# Mutating a nanobody against MJ1128

The target is the uncharacterized protein MJ1128 from Methanocaldococcus jannaschii: SQPLYSENPVIQYFKNPKPFTVENVNMPVTYYGTICGKYIGYQITPHNVNEEARKCFYKYFKLKDKNPKEAERYLKRGLFLTEYLISQADKETAEVDEKNITFIVWRYNFEFPLYNLSKGWRGALCQAGCLKTLYLAYEATGDERYLNYANLAINAFKVPVEKGGLLKIRIYKNKSYYWFPEYASENPPYVLNGFITATLWIGDFGNKTGNADALYLYKEGLKSIKTFLPMYDAGDWSYYDALGHRCNKHYEHLHRLQMLWLYNKTGDEIYLKYYKKWRE

The starting nanobody, numbered sequentially along its chain: EVQLLESGGGEVQPGGSLRLSCAASGFTFSDYAISWYRQAPGKQREWVSTITSGGDTNYAESVKGRFTISRDNAKNTLYLQMSSLRAEDTAVYYCAAPSSYDELWEYFTSGSGFDYWGQGTLVTVKP

Every structure and outcome here is a computer prediction, with nothing measured in a lab.

## Design 1

True or false: relative to the starting nanobody, D56N+P98E is predicted to favor binding.

False; predicted binding weakens, and the start remains the incumbent. Neither version can be placed reliably on the target, so no contacts explain the difference.

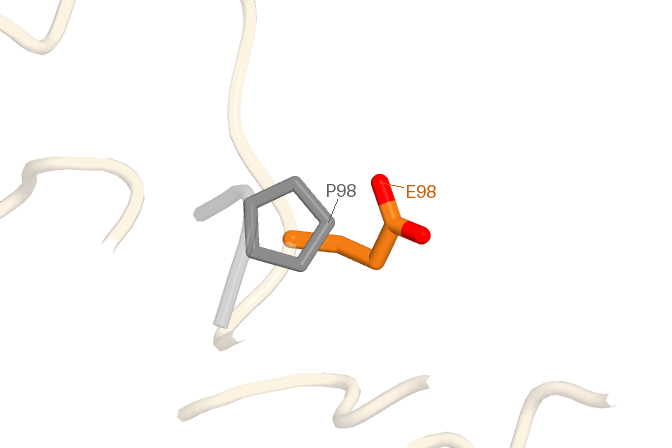
P98E, with the old binder overlaid on the new pose, old side chain gray and new orange; target residues, blue elsewhere, are too distant to draw. These views use one predicted model apiece and draw its polar contacts as dashes; the text goes by what most predictions agree on, which may be fewer bonds.

## Design 2

Does D56S affect how the binder binds the target?

It seems to: predicted binding improves, making this the incumbent. A credible pose emerges, although Ser56 in CDR2 makes no lasting target contact. Removing the negative charge may help indirectly.

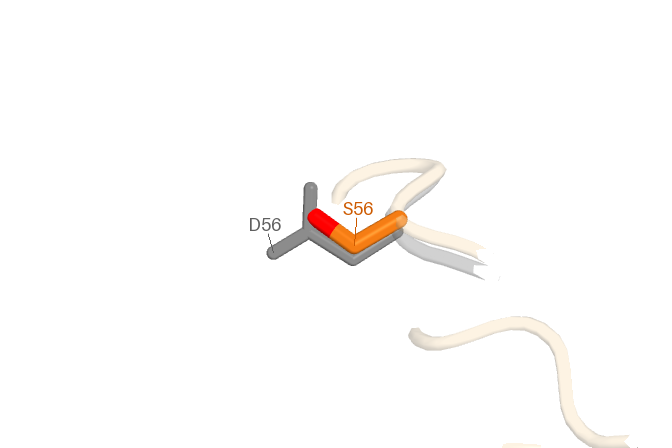
D56S, with the old binder overlaid on the new pose and no target residue nearby.

## Design 3

Quick check on A33W: gain, loss, or wash?

A predicted loss. Ala33 in CDR1 grazes the target's Asn264, whereas tryptophan leaves the pose uncertain. There may be too little room for its double ring.

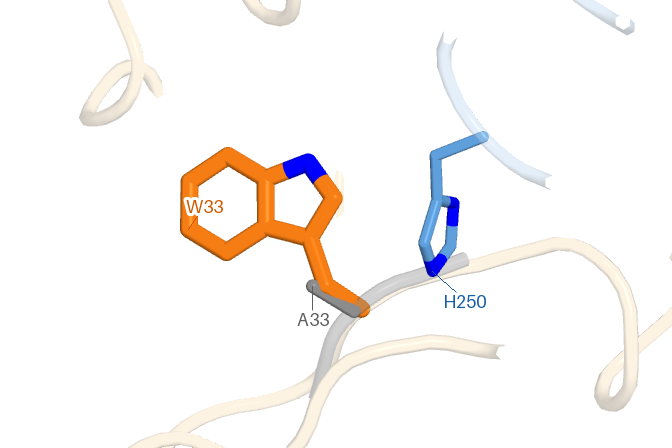
A33W near target His250, with the old binder overlaid on the new pose.

## Design 4

How does P98E+S99L+F114H look for binding?

Unremarkable, with predicted binding about unchanged, so the incumbent stays. In CDR3, position 98 trades packing against target Trp261 for a hydrogen bond to target Asn264. Leu99 gains a backbone hydrogen bond to that tryptophan, and position 114 stays unengaged. The binder's Trp47 and Asn58 lose some contacts, perhaps offsetting the gains.

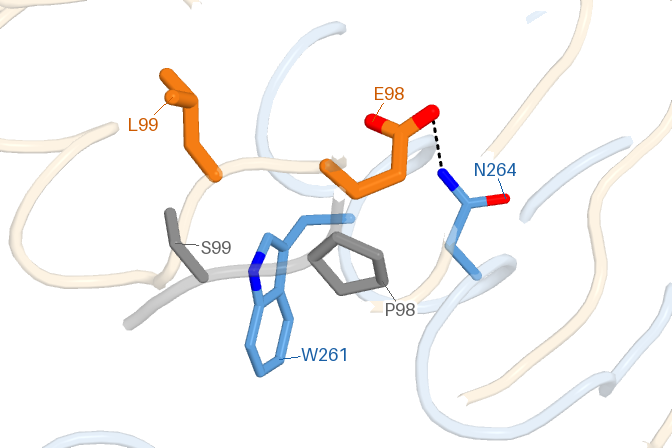
P98E and S99L beside target Trp261 and Asn264.

## Design 5

True or false: relative to the incumbent, P98D is expected to favor binding.

False; it is expected to disfavor binding. The binder's Pro98 rests against target Trp261, and with aspartate no reliable pose remains. A short, charged side chain may suit that aromatic neighbor poorly.

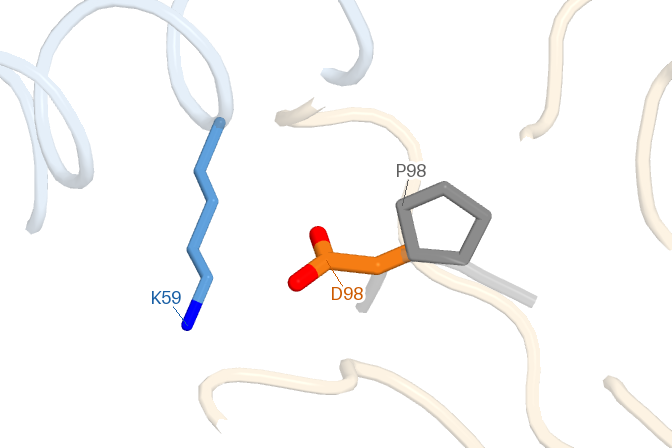
P98D near target Lys59, with the old binder overlaid on the new pose.

## Design 6

Does D31S+S53E+G113P affect binding?

It doesn't appear to in the prediction, and the incumbent stays. Binder positions 31 and 113 have no lasting contact before or after. Glu53 in CDR2 only brushes target Asn264, finding no partner for its charge.

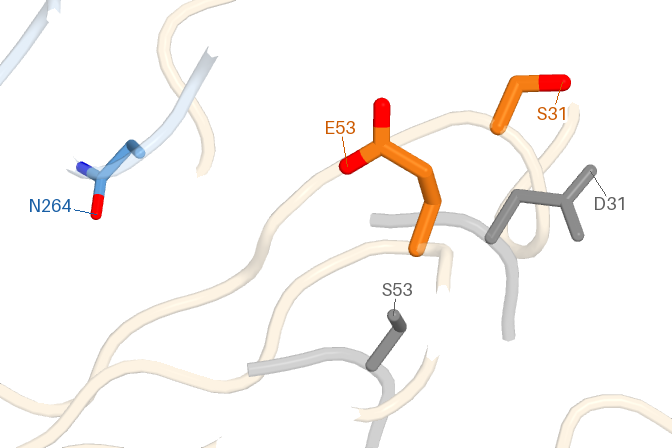
S53E and D31S, with target Asn264.

## Design 7

Is S99L+S110Q+S112T a gain, a loss, or a wash?

A slight predicted gain, and these CDR3 mutations carry forward. Position 99 loses its faint contact with target Trp261, 110 still grazes target Lys55, and 112 stays unengaged. The benefit may be indirect: binder Tyr101 now packs against target Gln258, and binder Trp105 hydrogen-bonds to target Glu51.

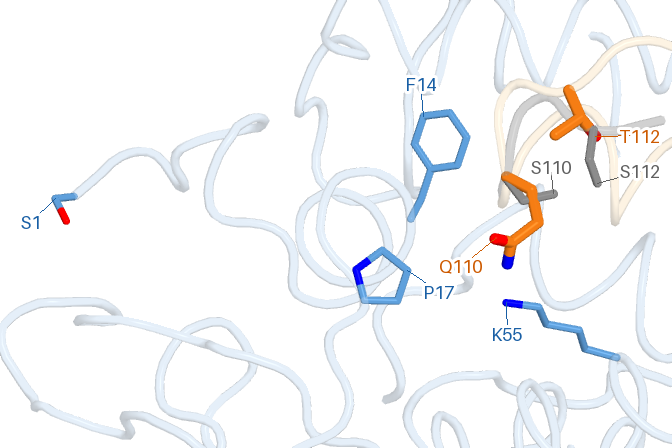
S110Q and S112T, with target Ser1, Phe14, Pro17 and Lys55.

## Design 8

How does Y32W+P98E look for binding?

Poor; modelled binding deteriorates and the pose becomes uncertain. In the incumbent, Tyr32 of CDR1 has no lasting contact, while Pro98 lies against target Trp261 and Asn264. Losing that packing might matter, but design 4 tolerates Glu98, so the cause is unresolved.

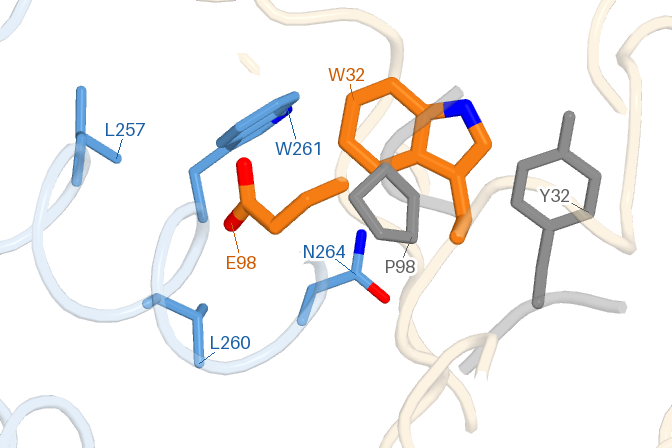
P98E and Y32W, with target Leu257, Leu260, Trp261 and Asn264.

## Design 9

True or false: S53E+A97K is predicted to bind better than the incumbent.

True, by a large margin, and it becomes the incumbent. Where Ser53 has no lasting contact, Glu53 packs against target Lys265 and forms a salt bridge with it. Position 97 in CDR3 stays unengaged. The charge pair is a plausible cause, but Glu53 forms no such bridge in design 6, so Lys97 or design 7's mutations may be needed too.

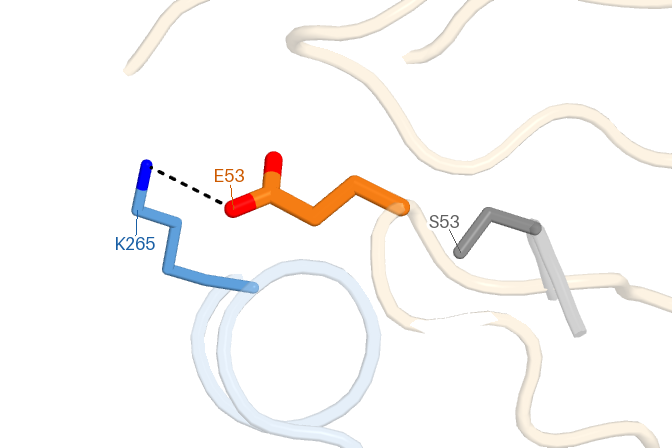
S53E beside target Lys265.

## Design 10

Does T52R+E53Y+Y101F+W105M+F108W affect binding?

It seems to: predicted binding weakens sharply, with no dependable pose. In CDR2, a long arginine replaces the threonine against target Tyr263, and Tyr53 cannot form the salt bridge. In CDR3, Phe101 lacks the hydroxyl of a tyrosine that hydrogen-bonds to target Thr197 and Gln258. Met105 replaces a broad ring lying against target Leu125, Thr197, Trp201 and Leu254, and Trp108 enlarges an already packed ring. Any of these could contribute.

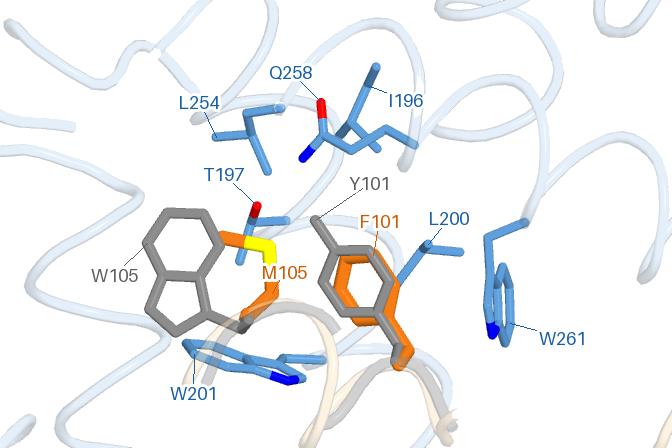
Y101F and W105M among target residues including Thr197, Trp201, Leu254 and Gln258.

## Design 11

Quick check on E53Y+L104A+F108Y: gain, loss, or wash?

A large predicted loss, again without a reliable pose. Besides removing Glu53's charge, it shortens the CDR3 leucine covering target Leu257 and Trp261. It also adds a polar hydroxyl where Phe108 meets target His250, Tyr251 and Leu254. The three effects cannot be separated.

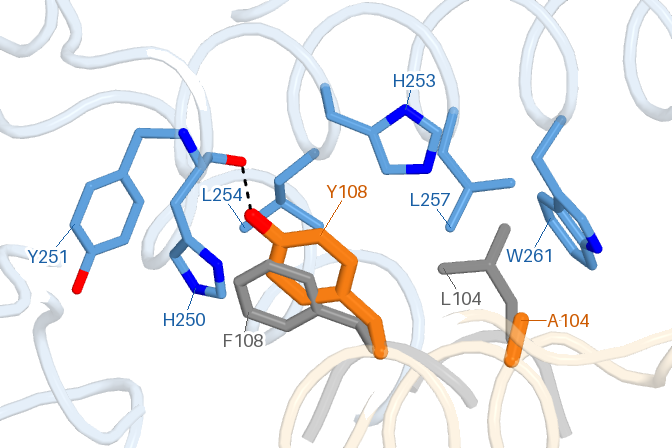
F108Y and L104A among target residues including His250, Tyr251, Leu257 and Trp261.

## Design 12

How does D31S+T50I+P98E+G113P+F114H look for binding?

Mildly promising: predicted binding improves slightly, and all five mutations join the incumbent. Ile50 in CDR2 grazes target Tyr263 and Asn264 as threonine does, position 98 still brushes that asparagine, and the other three stay unengaged. The gain may arise elsewhere, as binder Thr52 packs against target Asn264 and binder Asp102 hydrogen-bonds to target Tyr58.

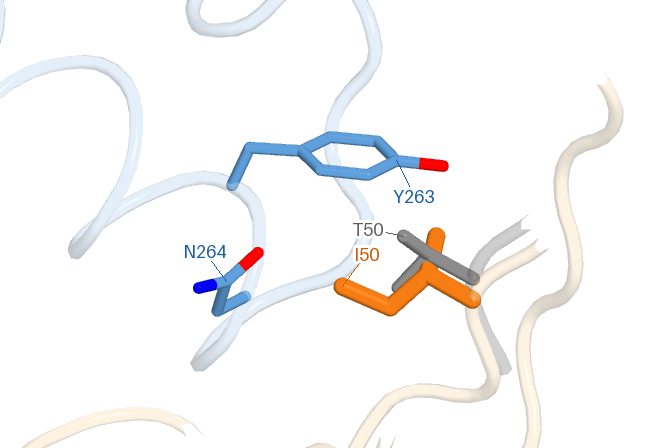
T50I beside target Tyr263 and Asn264.

## Design 13

True or false: relative to the incumbent, I50T+K64Q+Q110S is expected to favor binding.

False; computed binding weakens. Thr50 loses the light contact with target Tyr263, framework position 64 stays unengaged, and Ser110 still meets target Lys55. The cost may lie elsewhere: binder Glu53 and Tyr101 lose packing against target Lys265 and Trp201, respectively.

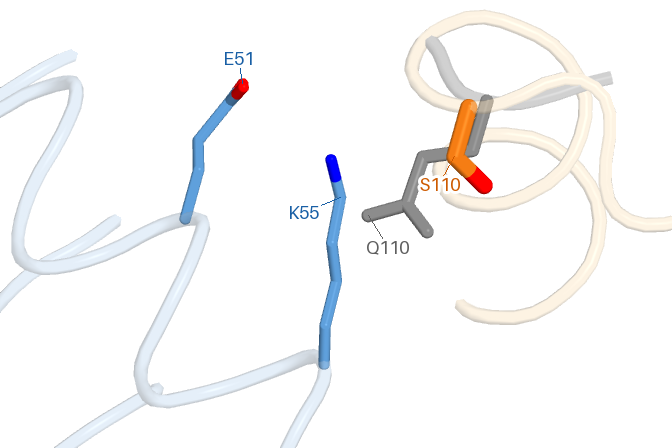
Q110S beside target Glu51 and Lys55.

## Design 14

Does T57M+Y107S affect binding?

It seems to: predicted binding weakens. Position 57 in CDR2 grazes target Tyr263 either way, but Ser107 in CDR3 gives up the tyrosine's packing against target Leu257. Uncovering that hydrophobic side chain is a plausible cost, though binder Glu53 and Asp102 also lose contacts.

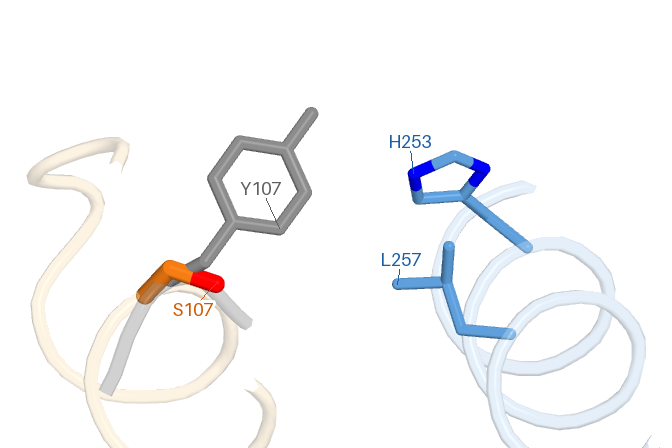
Y107S beside target His253 and Leu257.

## Design 15

Is A33S+I50T+Q110S a gain, a loss, or a wash?

A predicted loss. Ser33 lacks alanine's packing against target Asn264, Thr50 no longer reaches target Tyr263, and Ser110 only skims target Lys55. Several small losses may add up.

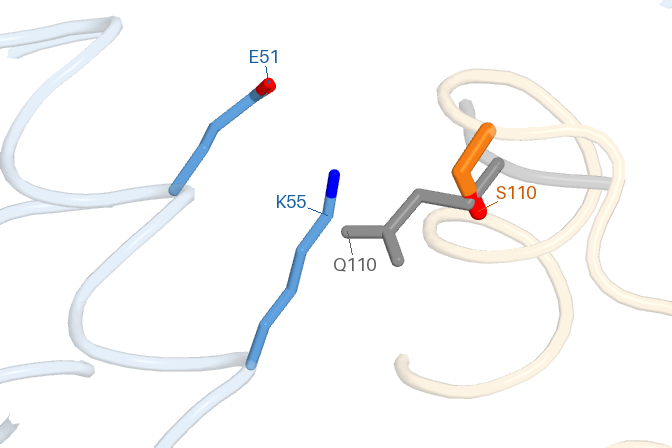
Q110S with target Glu51 and Lys55.

## Design 16

How does Y32W+I50T+Q110S look for binding?

Poor; predicted binding deteriorates. Binder position 32 stays unengaged, while contacts with target Tyr263 and Lys55 again fade at positions 50 and 110. Designs 13, 15 and 16 share I50T+Q110S, which casts suspicion on the pair without isolating either mutation.

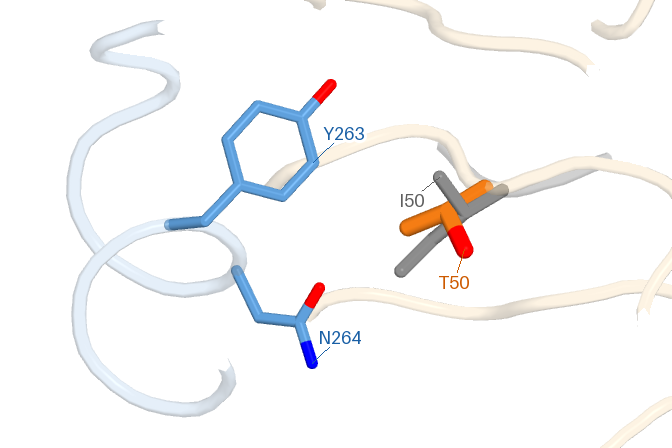
I50T beside target Tyr263 and Asn264.

## Design 17

True or false: E53D+T109Q+Q110E is predicted to bind better than the incumbent.

False; predicted binding is far weaker. Asp53 keeps the charge but loses the salt bridge to target Lys265, probably because it is shorter. In CDR3, Gln109 packs more fully against target Glu51 and Glu110 still meets target Lys55. That leaves position 53 the likeliest cause, though it is not tested alone.

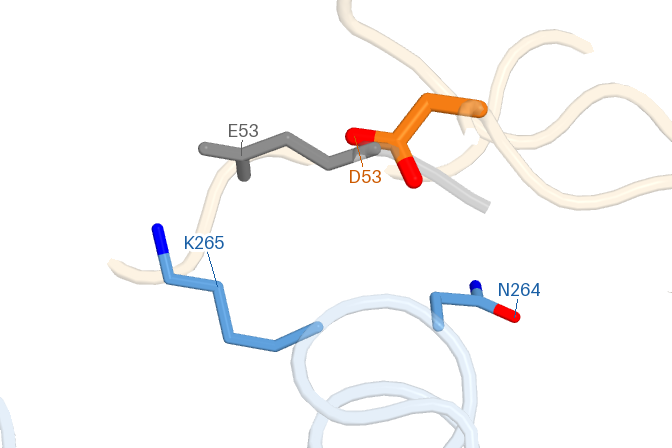
E53D beside target Asn264 and Lys265.

## What this target wants from a binder

Design 12 is the best overall, predicted to bind far better than the start, with moderate confidence in its interface: EVQLLESGGGEVQPGGSLRLSCAASGFTFSSYAISWYRQAPGKQREWVSIITEGGSTNYAESVKGRFTISRDNAKNTLYLQMSSLRAEDTAVYYCAKELSYDELWEYFTQGTPHDYWGQGTLVTVKP

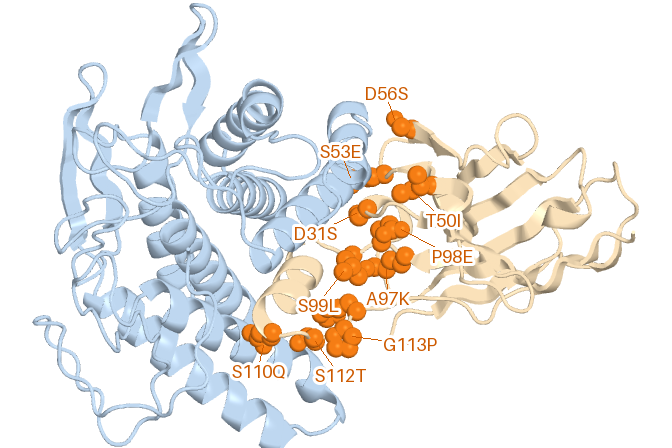
The final complex, target pale blue and binder pale orange, with side chains that differ from the start as orange spheres.

The predictions favor a CDR3 that lays aromatic and hydrophobic side chains across the target's helices. Tyr101 and Trp105 pack around target Thr197 and Trp201 while also making hydrogen bonds. Leu104 and Tyr107 cover target Leu257, and Phe108 meets target His250, Tyr251 and Leu254. Support for these residues comes from contacts and combined mutations only. Binder Asp102, never mutated, adds a salt bridge to target Lys132, though it sits near the like-charged target Asp204.

Outside CDR3, the predictions favor glutamate at 53, long enough to reach target Lys265, a small alanine at 33 against target Asn264, and serine over aspartate at 56. Binder Thr52 and Asn58 engage target Asn264 and Tyr263, respectively. The binder's Ile50, Lys97 and Gln110 belong to favored combinations, with their individual roles unproven.

The predictions disfavor tryptophan at 33 and aspartate at 98, along with combinations that shorten or neutralize Glu53 or that trim or reshape the packed CDR3 side chains.